Client: A phenylalanine stands out in this site, projecting from a target helix into the greasy side chains of an 85-residue minibinder. The target is trafficking protein particle complex subunit 6b.

Target sequence: MADEALFQFLHSEIIQYVNSAETGESENGRCVSKLENMGFRVGQGLIERFTKDTPRFKDELDVMKFICKDFWTSVFKKQIDNLRTNHQGIYVLQDNKFRLLTQLSAGKQYLEHAPKFLAFTCGLVRGALSNIGVKSIVTAEVSVMPACKFQVMIQKM

Starting binder: GGKRERERVYFDPETDEIVHEIEFESLLSEAERLRRQIYVLRLLIKEVKEIEEDPDEDPEVVEFARFLIRMLRRMLRAAERRAAQ

Folding the sequences together gives this model.
């Protein structure tokens, strides 16, 4: 409960930091990119165990619903709260109380580690989708602490 | 619970797009969620420990892995305590 105002104040800085780091242009971008790749490897491994006996997915939306429900619940204790799509390959997964961010303390620890957890989580999603056969770009946006939005852009060949 | 998703289709004036929105309701009991979470947290810790213990891994990744394992273990202990209630 304490430091909610501090988290909200850092909110826009975290969004800008994570979005900038996704390009890999700075030293912080290289670290975040490495952690995204770590998440990718872990996500591929996890989804193999989740889908061993899973029926085939009907379509792209069905895959995204699986990520929002089964995958998210297993990894983060809860489902994604809201899924939005324009049906043109963009999906936005909204988590109003993202579990990894709620584990951080306020202040210096939050600033140092929050972008790393967001990058890792983006990697988890990209890795899971890749294992299912869906190529994507995943980015994180922090709305209001501890709420997160993950934008998934499906890539076509 | 067999509760279903709620769906809406609407126009978003800020993005000038038609948006399909799906709200999810929890389908699993707390006990089932805890059991799944305990199983997956143990898998996550195992996967991340393999990265932490890789002597060829980037030091920055190893440092993050170590921190992540600490957090995951805290989450696991909390889930195990709640499941024991």
């Amino acid at each position: 409960m304490a430091d909610e105002a501090l988290f909200q104040f850092l909110h826009s800085e975290i969004i800008q930091y994570v979005n900038s780091a996704e390009t890999g242009e700075s030293e912080n971008g290289r670290c975040v990119s490495k952690l995204e790749n770590m998440g990718f490897r872990v996500g591929q491994g996890l989804i193999e165990r989740f889908t061993k006996d899973t029926p085939r997915f009907k379509d792209e939306l069905d895959v995204m619903k699986f990520i929002c429900k089964d995958f998210w619940t297993s990894v983060f204790k809860k489902q994604i709260d809201n899924l939005r799509t324009n049906h043109q390959g963009i999906y936005v997964l909204q988590d109003n109380k993202f579990r990894l961010l709620t584990q951080l303390s306020a202040g210096k620890q939050y600033l140092e580690h929050a972008p790393k957890f967001l990058a890792f989580t983006c990697g988890l999603v990209r890795g899971a989708l890749s294992n299912i056969g869906v190529k994507s770009i995943v980015t994180a946006e922090v709305s209001v602490m501890p709420a997160c939005k993950f934008q998934v852009m499906i890539q076509k060949m | 619970g067999g509760k279903r998703e709620r769906e809406r289709v609407y126009f978003d004036p800020e993005t000038d797009e038609i948006v399909h929105e799906i709200e999810f309701e929890s389908l699993l009991s707390e006990a089932e969620r805890l059991r799944r979470q305990i199983y997956v947290l143990r898998l996550l810790i195992k996967e991340v420990k393999e990265i932490e213990e890789d002597p060829d891994e980037d030091p920055e990744v190893v440092e993050f892995a170590r921190f992540l394992i600490r957090m995951l273990r805290r989450m696991l202990r909390a889930a195990e305590r709640r499941a024991a209630q």

Consultant: Every structure and binding outcome here comes from computation, with no measurement behind it. That phenylalanine is the target's F117, which faces the binder's second helix.

Client: The first candidate is E57->N. In the binder's loop, E57 forms a salt bridge with target R41.

Consultant: The predicted effect is negative. N57 has no stable partner, and losing the charge pair is the likely cost.

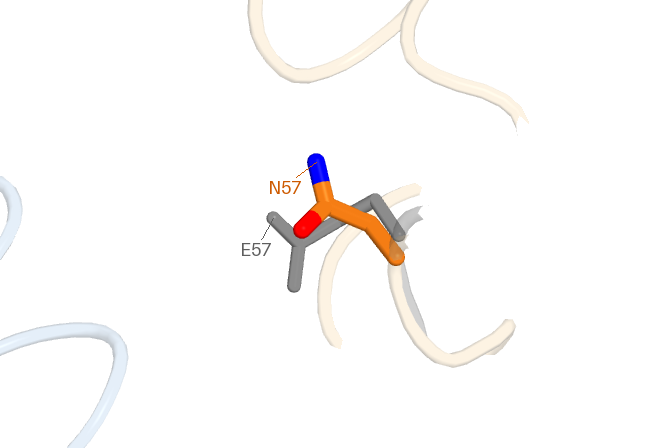
E57->N, with the old side chain gray and the new one orange; target residues, otherwise blue, are too distant to appear. In every panel, a dashed line is a polar contact in that particular model; the discussion ignores those that don't recur across predictions.

Client: What about E57->I, at that same salt bridge?

Consultant: It is predicted to impair binding. I57 only grazes target R41, although binder D54 picks up a bridge to it. Both neutral replacements suggest that the charge matters at position 57.

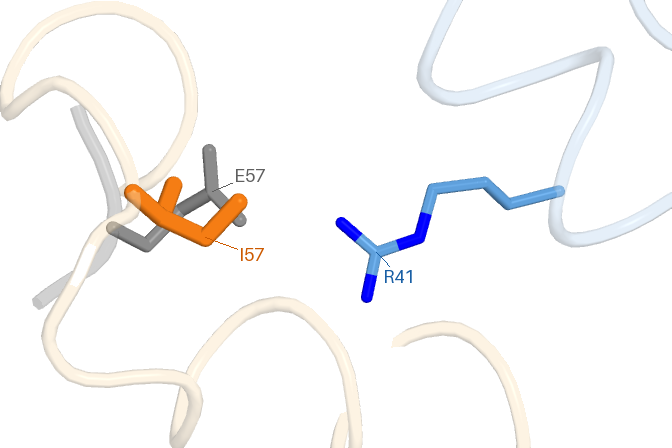
E57->I beside target R41.

Client: K3->S changes a first-strand lysine that has no lasting contact with the target.

Consultant: The modelled interaction gets stronger, and this becomes the baseline. S3 rests against target K69 and hydrogen-bonds to target Q79, which binder S26 now engages too. Removing a positive charge near the target's lysine may also help.

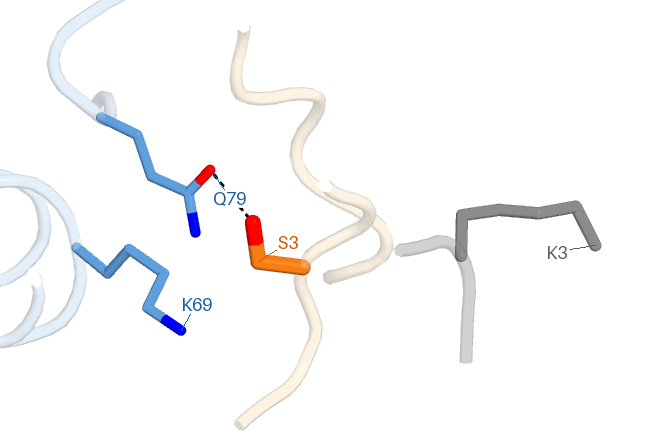
K3->S with target K69 and Q79.

Client: In the second helix, L68 lies against target F117 and F120. What does L68->D do?

Consultant: The predicted effect is strongly negative. D68 hardly reaches target M38 and F120. Aspartate probably sacrifices hydrophobic packing while placing a charge where water cannot easily stabilize it.

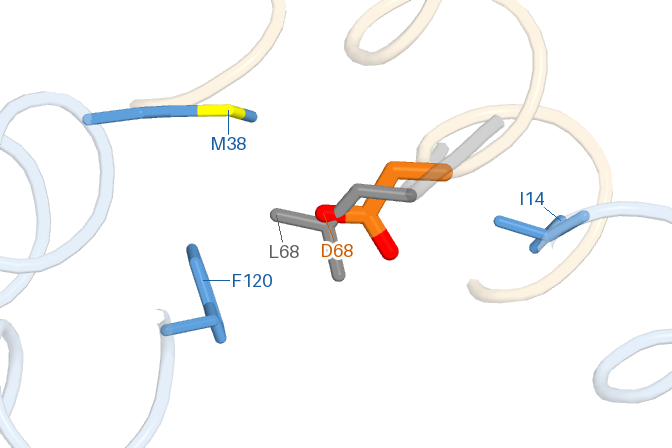
L68->D with target I14, M38 and F120.

Client: Next door, F67->M replaces a ring touching target L104, H113 and F117.

Consultant: This is predicted to improve binding, so it joins S3 in the baseline. M67 keeps target H113 and F117, while binder M71 reaches target L104. A flexible chain may let its neighbors settle more comfortably.

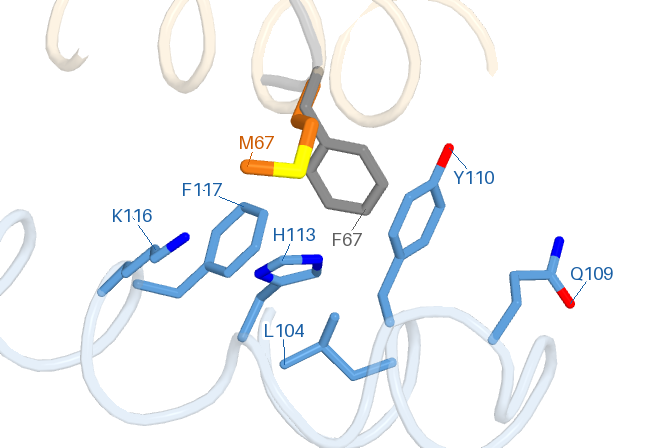
F67->M among target L104, H113, K116 and F117.

Client: And L43->F? That first-helix leucine meets target L46 and R49.

Consultant: Predicted binding is about the same, and the baseline stays. F43 keeps both contacts and adds target G45, apparently without benefit from the extra surface.

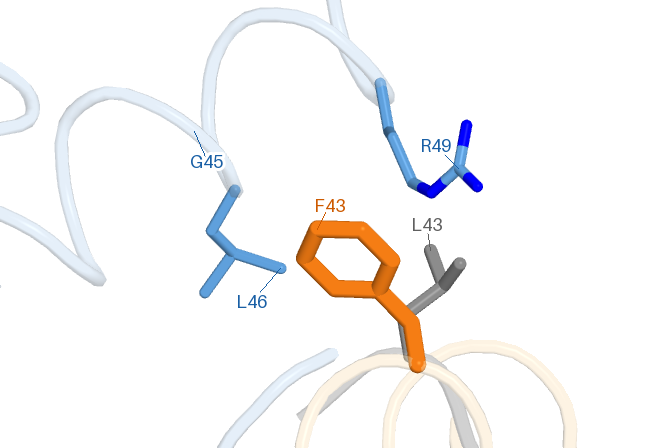
L43->F with target G45, L46 and R49.

Client: On the second strand, H20 pairs its backbone with target T85, hydrogen-bonds to target H87 and leans on both. How does H20->Y fare?

Consultant: The predicted effect is neutral, so H20 stays. Y20 retains the backbone pairing and touches target H87 without the hydrogen bond, suggesting that this bond is dispensable.

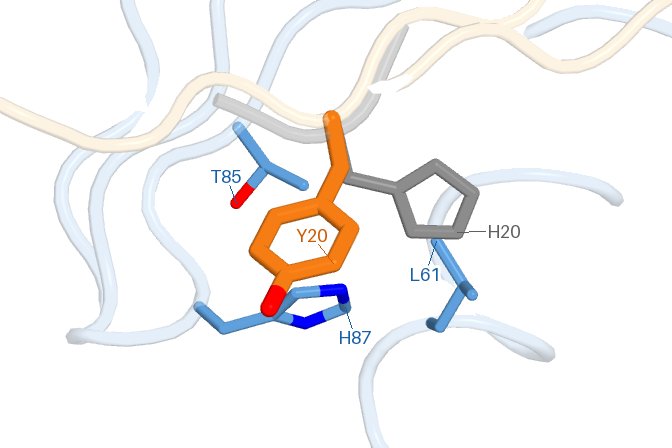
H20->Y near target L61, T85 and H87.

Client: L44->W changes a first-helix leucine in contact with target L46.

Consultant: The modelled interaction gets much weaker. W44 reaches target L46, V75 and F120, but the binder shifts, and its V40, V48 and D58 each lose packing. Tryptophan probably wedges the surfaces out of alignment.

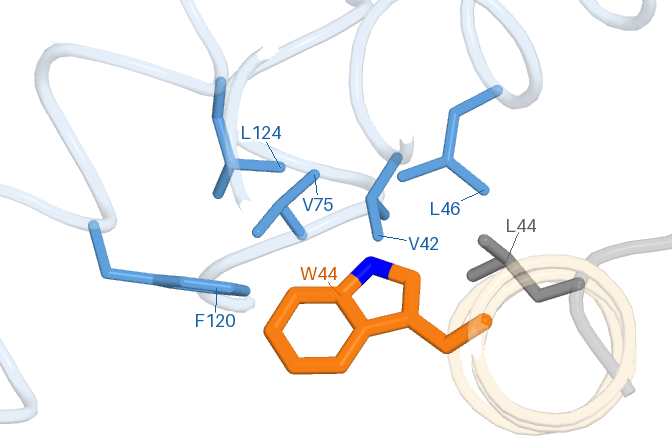
L44->W among target V42, L46, V75, F120 and L124.

Client: What about I22->F? This second-strand isoleucine touches target L61 and L83 and pairs backbones with the latter.

Consultant: Predicted binding hardly changes, and the baseline holds. F22 preserves those interactions and adds target K65, while binder E7, H20 and F24 give up contacts. The gain and losses may cancel.

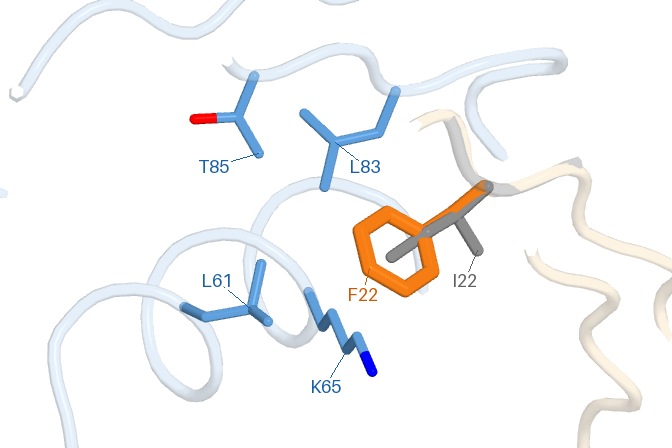
I22->F with target L61, K65, L83 and T85.

Client: V48->I adds a carbon where the first helix meets target M38.

Consultant: The modelled interaction is essentially unchanged, so V48 stays. I48 meets the same methionine, which seems to accept either branched side chain.

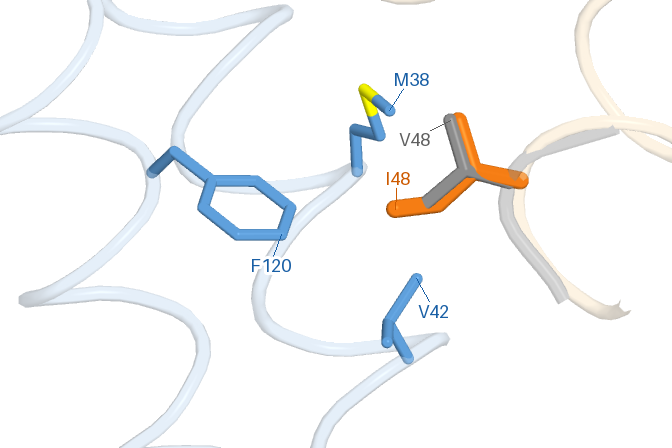
V48->I with target M38, V42 and F120.

Client: Back at the histidine beside target T85 and H87, what does H20->T do?

Consultant: Its predicted effect is neutral, and it is not carried forward. T20 keeps the backbone pairing and hydrogen-bonds to target H87, so a ring seems unnecessary.

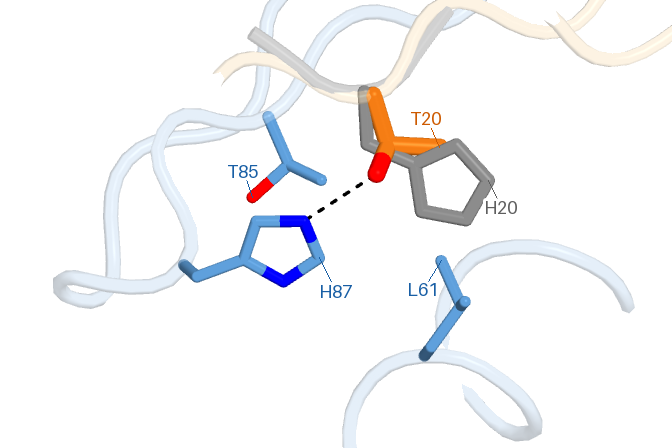
H20->T near target L61, T85 and H87.

Client: And H20->N, facing those same partners?

Consultant: Predicted binding again matches the baseline, which stands. N20 bonds much as threonine does. All three replacements lose binder E7's bridge to target K65 but keep the backbone pairing, probably this position's main contribution.

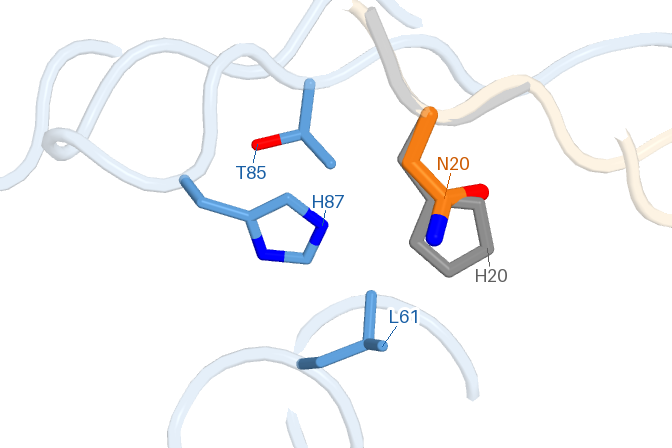
H20->N near target L61, T85 and H87.

Client: I22->P returns to the isoleucine that contacts target L61 and pairs with target L83.

Consultant: The mutation is predicted to impair binding. The binder moves, P22 merely brushes target Q79 and I80, and binder S3 loses its contacts. Proline has no backbone amide hydrogen and fits strands poorly, which could explain why it differs from phenylalanine here.

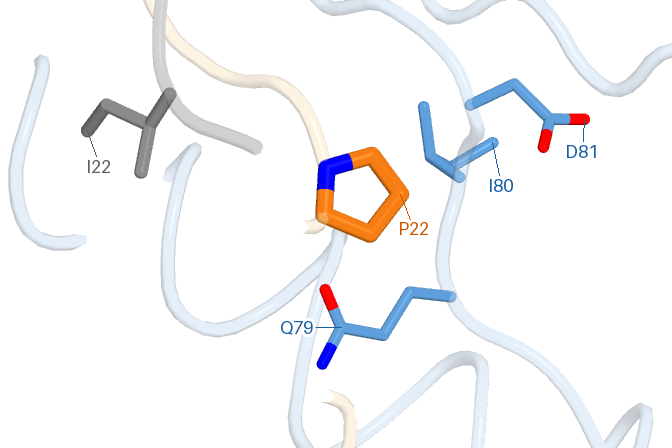
I22->P with target Q79, I80 and D81.

Client: In the first helix, V40 sits among target L46, F50, S74 and V75. What happens with V40->L?

Consultant: The modelled interaction gets weaker. L40 retains only target F50 and S74, and binder S26 lets go of target Q79. The hollow seems to suit valine's compact shape better than a longer chain.

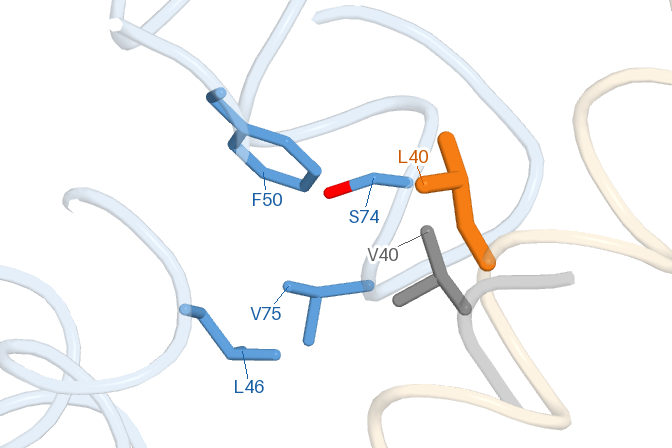
V40->L among target L46, F50, S74 and V75.

Client: S26->V alters a second-strand serine that touches target Q79 and makes a backbone hydrogen bond to it.

Consultant: Here the predicted effect is negative. V26 has only glancing contact with that glutamine, and binder S3 slips off target K69. The branched side chain may disturb the local geometry that the bond needs.

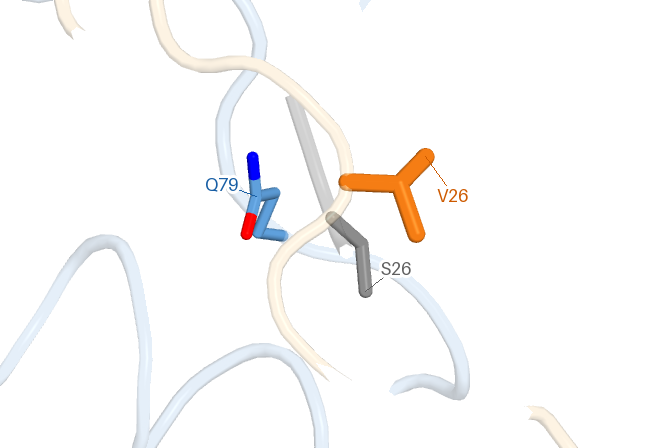
S26->V beside target Q79.

Client: On the same strand, F24 contacts target K65, C68, K69, I80 and L83, and pairs backbones with target D81. What about F24->N?

Consultant: It is predicted to impair binding. N24 loses all of these and just skims target Q79, while binder E17 and I18 form new contacts further along the strand. The ring probably anchors the pairing by covering nonpolar surface, including the lysines' hydrocarbon stems.

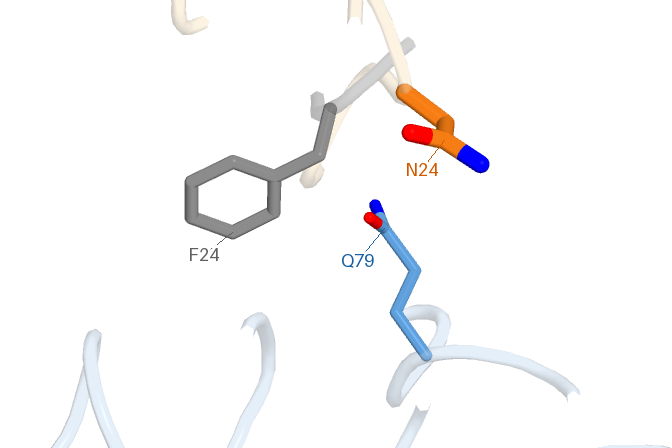
F24->N beside target Q79.

Client: E23->N changes its neighbor, which is only loosely in touch with target D81 and N82.

Consultant: Modelled binding stays level, and E23 remains. N23 gains a hydrogen bond to target N82, perhaps merely replacing one with water.

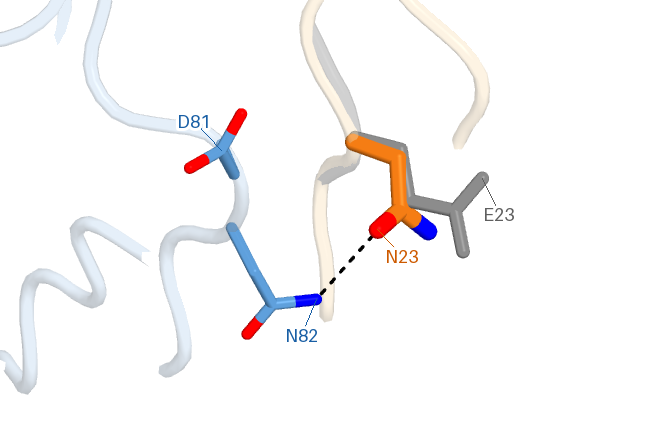
E23->N with target D81 and N82.

Client: And Q37->H? That first-helix glutamine rests against target K77.

Consultant: The predicted effect is positive, making this the baseline. H37 touches target F76 and K77, and hydrogen-bonds to target R99 and the backbone of target S74 and V75. Binder M75 also reaches target L100. Histidine's ring can both donate and accept hydrogen bonds, which probably suits this partly polar niche.

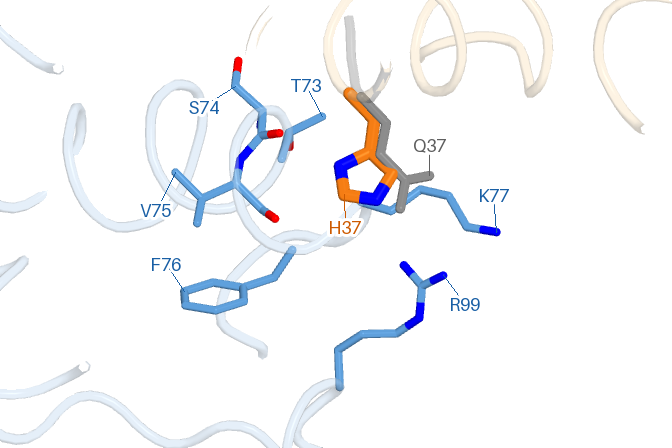
Q37->H among target S74, V75, F76, K77 and R99.

Client: Which candidate ranks highest overall?

Consultant: The one combining K3->S, F67->M and Q37->H. Its modelled interaction is much stronger than the starting binder's, and its interface is confidently predicted.

Final binder: GGSRERERVYFDPETDEIVHEIEFESLLSEAERLRRHIYVLRLLIKEVKEIEEDPDEDPEVVEFARMLIRMLRRMLRAAERRAAQ

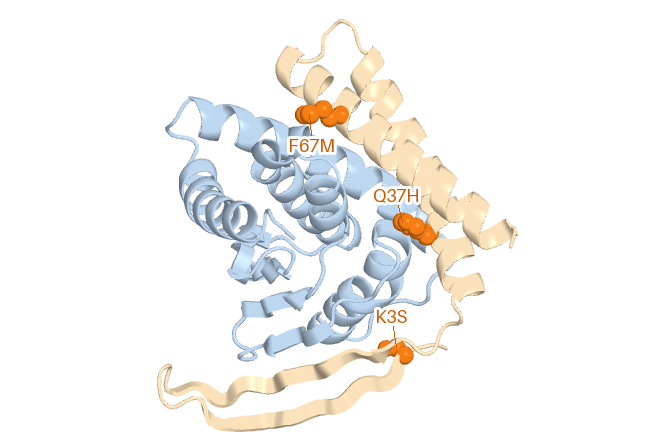
The final complex, with the target pale blue, the binder pale orange and the side chains from K3->S, Q37->H and F67->M as orange spheres.

Client: So what does this target want from a binder?

Consultant: The predictions favor a strand whose positions 20, 22 and 24 pair with the backbone of target T85, L83 and D81. On the binder, that goes with phenylalanine at 24, isoleucine or phenylalanine at 22, and small serines at 3 and 26 beside target Q79. Binder positions 20 and 23 tolerate the polar alternatives tried.

Along the binder's helices, they favor hydrophobic side chains of fitting size: valine at 40 and leucine at 44 against target L46, with methionine at 67 and leucine at 68 against target F117. Binder positions 43 and 48 allow somewhat more bulk. Histidine is preferred at 37, as is an acidic residue at 57 facing target R41.

In the binder, the predictions argue against proline in the paired strand, asparagine at 24, valine at 26, extra bulk at 40 or 44, a neutral residue at 57 and a negative charge at 68.